Reading a nanobody interface on an archaeal MnmC-like protein

A tryptophan in a surface loop is the landmark of this site on an archaeal MnmC-like methyltransferase domain-containing protein. The site also takes in a strand and neighbouring helices.

Target sequence: MIHLEEALSAYNKKHKLSLTVENVDNSYRFYTKREKQVVKVGEIELIRNRSNCGVIDLHSLWGNTPKDIDLILSFMKDFAKVGGRNILTYNTSSDQPELRKSLKKAGFSSPRTKYKNKNSGNFITFHVLAVK

Starting nanobody: QVQLQESGGGLVQAGGSLRLSCAASGNSYSEYPMGWYRQAPGKEREFVAGINYFGNTKYADSVKGRFTISRDNAKNTVYLQMNSLKPEDTAVYYCAVGLEFDFENKDFIKYWGQGTQVTVSS

Modelled complex:
């Protein structure tokens, strides 16, 4: 089984980057050196789909900038491919338009089916990426 | 290369509300986290609230539930809605742009506004 930290090390070498990651439970916190300081650039949760081993459910993605989000998503795609996983998923709320733009840029598609969250009143959009 | 211009400060009675705005000009850090600090007389400048480009927010414990930060990415403007104001909220409020969303470390702040005075009378 490939650990995410090992996959990130290979990803950094391939793309000439210096990202590091800290894992706490299912959360992965990404850091880089920026202007001589180590900054936390973003975070994501990875949850394995209990019904389908080829699916990774992504949650709680955030980052400081769109470029940081793009980088995390790019790494997630590579991680899934190397680990033999074929599908990434993410759910967005209607109050997350900028995150939806980043997911679309990364290659996620969203089925036209949407539903309303009764608790928040927001619409939930499903996003799916087939890796490869 | 970023200039920050705050507005919306003033005098208000305890229990009242104010809305601060901060427009950023320049494009070096237009997608970076923005937020607010404040400085009361005789005290150090302290973190109030921060927001990233994606709308994620963070608040100092002293303002949670009363203050709301938001941003308009098209206008490159951040807002601070301050409700249920207390005399303890009296301070100069500074807009800031930083390298990291968690604004508690001032070393990550790259640009500061000139400040706007908020005075809460009892």
């Amino acid at each position: 089984m490939i650990h995410l930290e090992e996959a990130l090390s290979a990803y950094n070498k391939k793309h000439k980057l210096s990202l590091t990651v800290e894992n706490v439970d299912n959360s992965y916190r990404f850091y880089t050196k920026r202007e001589k300081q180590v900054v936390k650039v973003g975070e994501i949760e990875l949850i394995r789909n209990r019904s389908n081993c080829g699916v990774i459910d992504l949650h709680s993605l955030w980052g400081n900038t769109p470029k940081d989000i793009d980088l995390i998503l790019s790494f997630m795609k590579d991680f899934a491919k190397v680990g033999g996983r074929n599908i990434l998923t993410y759910n967005t709320s209607s109050d997350q338009p900028e995150l939806r733009k980043s997911l679309k840029k990364a290659g996620f598609s969203s089925p036209r089916t949407k539903y309303k969250n009764k608790n928040s009143g927001n619409f939930i959009t499903f996003h799916v990426l087939a890796v490869k | 290369q970023v200039q920050l211009q705050e507005s919306g400060g003033g005098l208000v009675q305890a229990g009242g509300s104010l809305r601060l705005s901060c427009a950023a000009s320049g494009n070096s850090y237009s997608e970076y986290p923005m937020g607010w600090y404040r400085q009361a007389p005789g005290k150090e400048r302290e973190f109030v609230a921060g927001i990233n480009y994606f709308g994620n927010t963070k608040y100092a414990d002293s303002v949670k539930g009363r203050f709301t930060i938001s941003r308009d990415n098209a206008k490159n403007t951040v807002y601070l809605q301050m409700n249920s104001l207390k005399p303890e909220d009296t301070a100069v409020y500074y807009c800031a742009v930083g390298l990291e969303f968690d604004f508690e470390n001032k070393d990550f702040i790259k640009y500061w506004g000139q400040g706007t005075q908020v005075t809460v009378s009892s």

All structures and outcomes here come from computer prediction, with no experimental check. Numbering runs sequentially along each chain and follows no antibody scheme.

At the start, the nanobody's CDR1 meets target R34, E35 and N64 to P66. CDR2 reaches the helical residues around target P66 and E98, while CDR3 lies along the strand and touches the tryptophan, target W62. This design is the current lead until a candidate improves on it.

What does Y32R/E100S, spanning CDR1 and CDR3, do?

Prediction: It strongly destabilizes the complex. In the current lead, binder Y32 rests against target R34 and T65, while binder E100 touches target V39 and K40 and hydrogen-bonds to the latter's backbone. The candidate cannot be placed reliably. An arginine beside target R34 might be repelled, but neither mutation is tested alone.

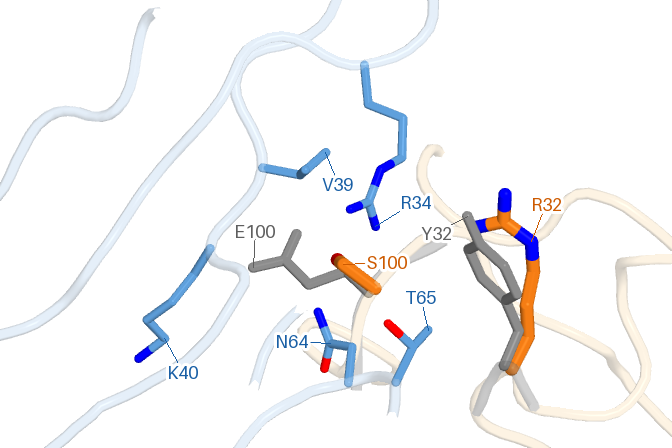
Y32R/E100S near target R34, V39, K40 and T65, with old side chains gray, new ones orange and target residues blue. Dashes in these pictures mark polar contacts in a single prediction; some don't hold up in repeat predictions, and the text doesn't count them.

How does Y53R/F101I, in CDR2 and CDR3, fare?

Prediction: The complex is greatly destabilized, leaving its geometry uncertain. Binder Y53 normally lies against target P66 and E98, and binder F101 against target W62, with a backbone hydrogen bond to target N64. Losing either flat ring could spoil the fit.

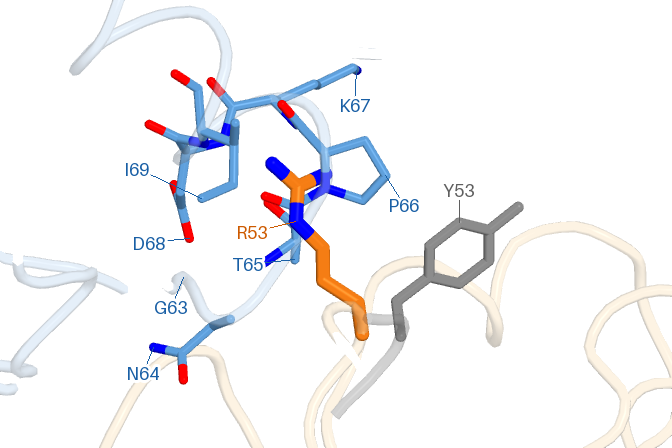
Y53R laid onto the earlier design's pose, near target G63 to I69.

What about Y29L/Y32F, both in CDR1?

Prediction: This pair is also strongly destabilizing, and no dependable arrangement emerges. Leucine cannot reproduce binder Y29's hydrogen bond to target E35, and phenylalanine removes the hydroxyl from the ring beside target R34 and T65. Either loss may matter on this polar surface.

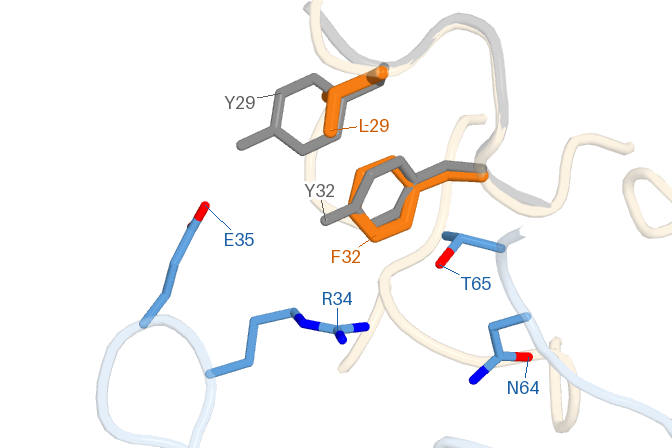
Y29L/Y32F with target R34, E35, N64 and T65.

Do the smaller polar side chains of Y53S/E100N suit the site?

Prediction: They destabilize the complex severely, and the new contacts are unclear. Serine probably covers much less of target P66 than tyrosine does, while asparagine removes a negative charge near target K40.

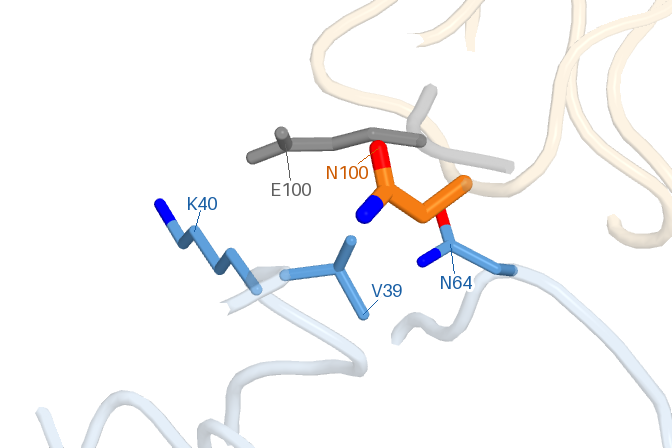
E100N laid onto the earlier design's pose, beside target V39, K40 and N64.

What follows from D107G alone, in CDR3?

Prediction: The mutation stabilizes the complex and joins the current lead. Aspartate and glycine make the same backbone hydrogen bond to target Q37, so that contact does not explain the gain. Glycine may let the loop settle more easily.

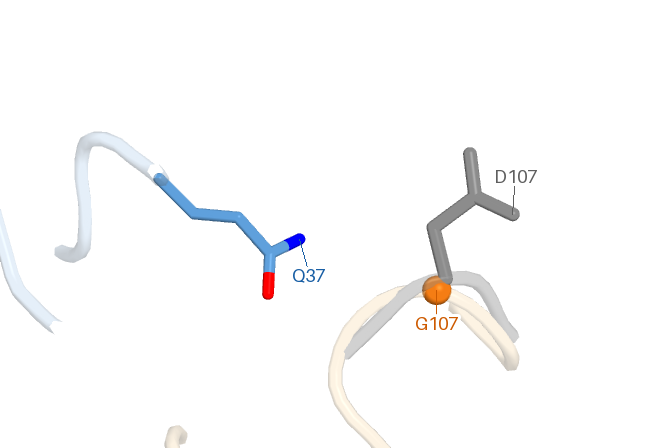
D107G beside target Q37.

With binder G107 in place, how does E31W/F101Q compare?

Prediction: It destabilizes the complex by a wide margin. In the current lead, binder E31 in CDR1 touches target P66, and binder F101's backbone bonds to target N64. Added bulk at the first position or a lost ring at the second could be responsible, but the structure is too uncertain to tell.

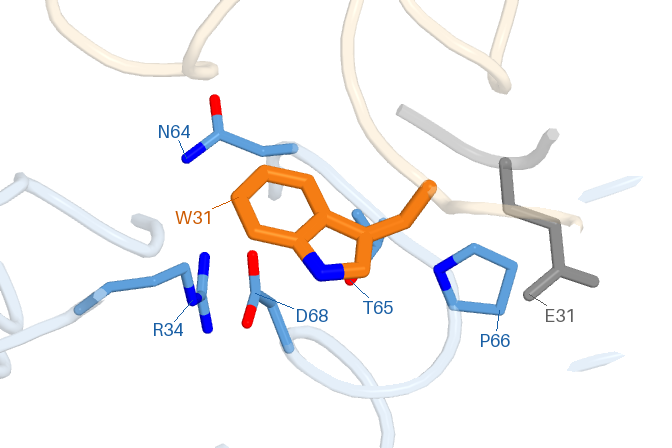
E31W laid onto the earlier design's pose, near target R34, T65, P66 and D68.

What happens when F54D/G107K puts charges into CDR2 and CDR3?

Prediction: Strong destabilization follows, with no trustworthy placement. Binder F54 nestles among target G63, T65, P66, I69, E98 and L99. Burying aspartate in this largely nonpolar patch is probably costly, although replacing the glycine may contribute.

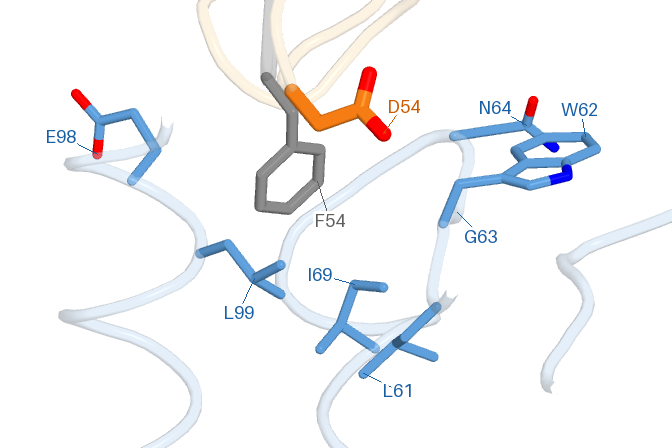
F54D laid onto the earlier design's pose, among target G63, I69, E98 and L99.

How does the site respond to Y53W/E100S?

Prediction: The complex is stabilized, and both mutations are carried forward. Binder W53 keeps the contacts with target P66 and E98 and adds a hydrogen bond to the latter, consistent with tryptophan's broad ring and NH donor. Binder S100 retains the bond to target K40's backbone and now leans on target V39. The credit cannot be divided, but serine's acceptance here points to Y32R as the likelier problem in the first candidate.

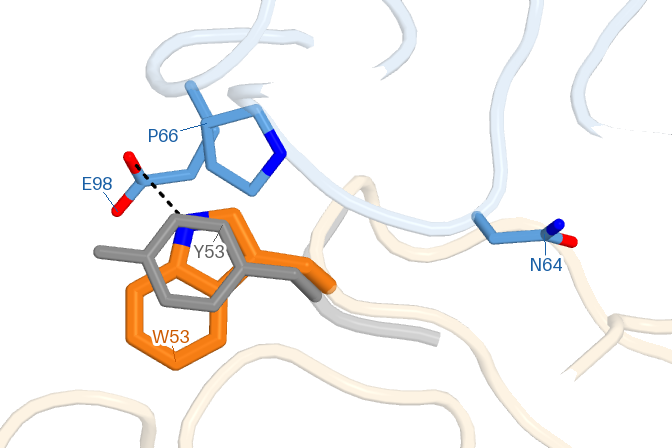
Y53W with target N64, P66 and E98.

What if W53I/F54L makes both neighbouring CDR2 residues aliphatic?

Prediction: This sharply destabilizes the complex, and the binder's position becomes doubtful. In the current lead, the two rings cover the patch around target P66, I69 and E98. The replacements stay hydrophobic but are smaller and cannot donate a side-chain hydrogen bond, suggesting that greasiness alone is insufficient.

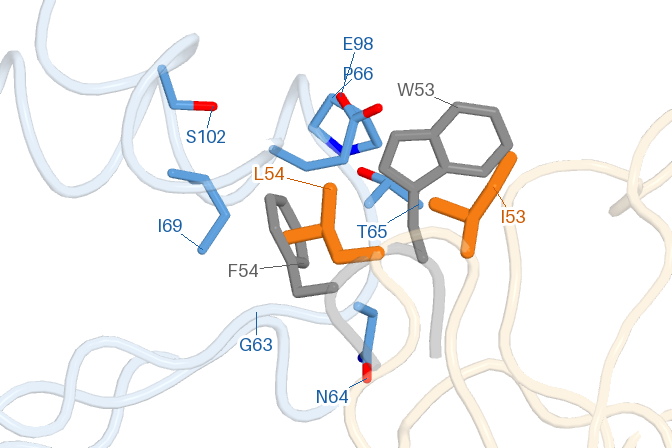
W53I/F54L near target T65, P66, I69 and E98.

Where does Y29L/F101Y leave the design?

Prediction: The complex is heavily destabilized, with no clear binding geometry. Binder Y29's bond to target E35 is given up, and the ring beside target W62 gains a hydroxyl. Y29L has now appeared in two poor candidates, though never alone.

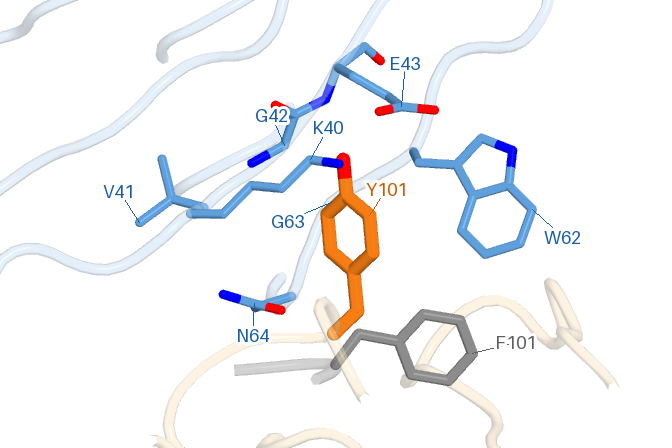
F101Y among target K40 to E43 and W62 to N64.

What is the effect of F54L/G107D?

Prediction: A large destabilization results, and the contacts cannot be read. The candidate shrinks the side chain facing target I69 and L99 and undoes the helpful glycine near target Q37. Since the starting design accommodates binder D107, F54L plausibly does much of the damage.

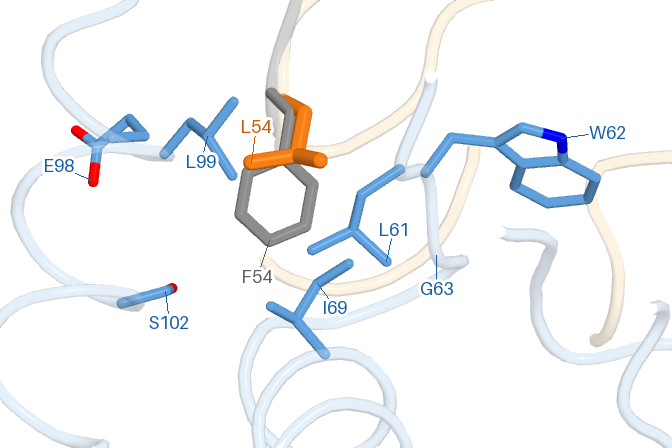
F54L near target I69, E98, L99 and S102.

How does the single CDR1 mutation P33L fare?

Prediction: On its own, it strongly destabilizes the complex. Binder P33 sits against target N64, whereas the leucine variant finds no convincing fit. Proline may hold the loop in shape, or leucine may be too large for the space.

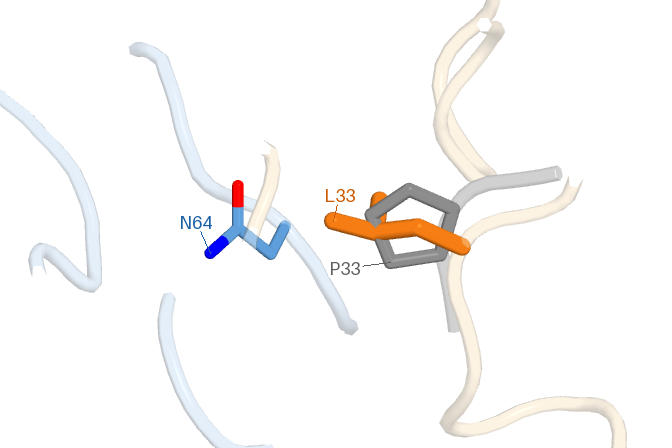
P33L beside target N64.

What does N56Q/L99E, in CDR2 and CDR3, bring?

Prediction: It stabilizes the complex and becomes the current lead. Binder N56 only grazes target W62, but the longer Q56 rests against it and forms a hydrogen bond. Meanwhile, binder L99's packing with target R34 and E35 gives way to a glutamate near the like-charged E35. The hydrogen bonds from binder Y29 and S100 disappear, as does binder F54's contact with target G63. The glutamine may outweigh these costs, though it is not tested separately.

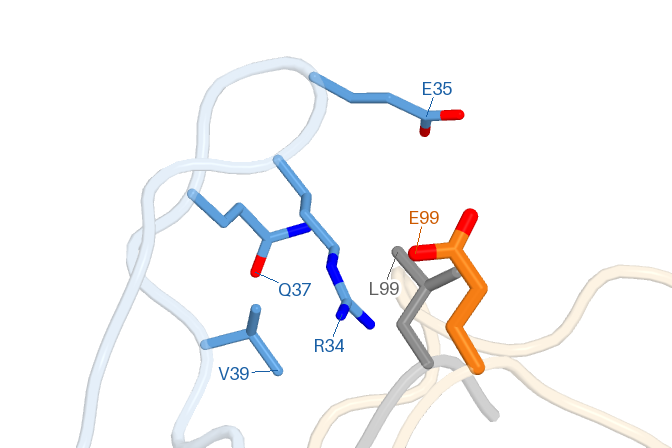
L99E with target R34, E35, Q37 and V39.

What comes of E31K/F54P?

Prediction: The pair greatly destabilizes the complex and leaves its arrangement unresolved. Lysine reverses the charge beside target P66, while proline removes the ring facing the target's helices and constrains the backbone. The result fits the other replacements of binder F54, each of which also has a companion mutation.

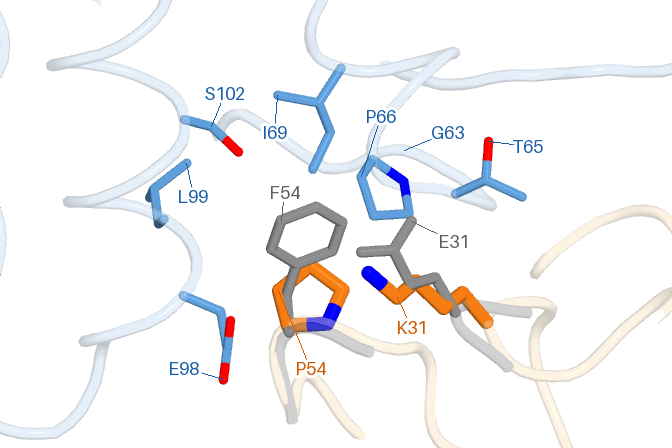
E31K/F54P near target T65, P66, I69, E98 and L99.

How does N52L/F108I, in CDR2 and CDR3, compare?

Prediction: It destabilizes the complex, though less drastically than the earlier setbacks. Binder position 52 trades a hydrogen bond to target G63's backbone for contact with target W62. Binder I108 scarcely reaches target Q37 and V39, which the phenylalanine covers. Binder S100 regains its bond to target K40's backbone, apparently without making up the difference.

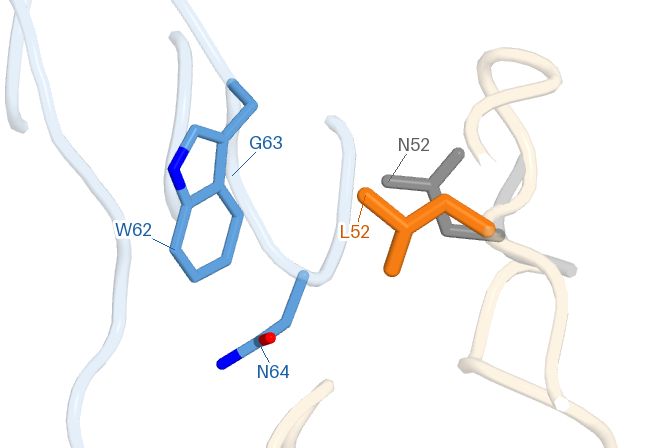
N52L beside target W62, G63 and N64.

The best design overall carries Y53W/N56Q/L99E/E100S/D107G. It is predicted to form a much more stable complex than the starting nanobody, with moderate confidence in the interface.

Final nanobody: QVQLQESGGGLVQAGGSLRLSCAASGNSYSEYPMGWYRQAPGKEREFVAGINWFGQTKYADSVKGRFTISRDNAKNTVYLQMNSLKPEDTAVYYCAVGESFDFENKGFIKYWGQGTQVTVSS

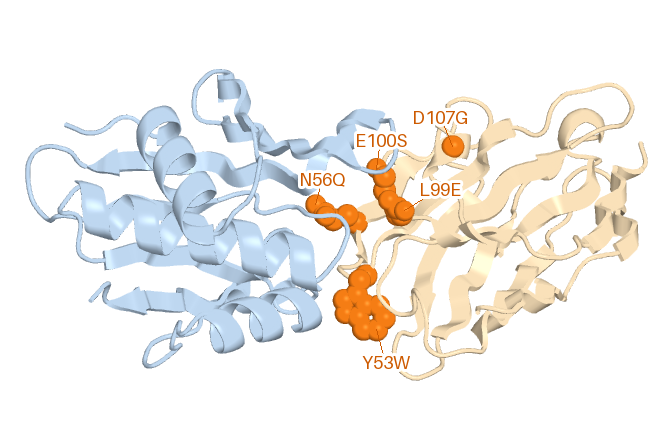
The whole final complex, with the target pale blue, the binder pale orange and the mutated side chains as orange spheres.

For this target, the predictions favor aromatic rings against the helices: binder W53 at target P66 and E98, and binder F54 reaching target I69 and L99. Along the target's W62 to N64 loop, they favor hydrogen-bonding amides at binder 52 and 56, proline at 33 and phenylalanine at 101. Binder E31 and Y32 rest on target P66 and T65, binder F108 covers target Q37 and V39, and binder K110 forms a salt bridge with target E35. Glycine is preferred to aspartate at binder 107, while binder E99 and S100 are accommodated without evidence of a benefit of their own.

The predictions argue against leucine at binder 33 and, less directly because those mutations come in pairs, against replacing the interface's aromatic rings with small, aliphatic or charged side chains.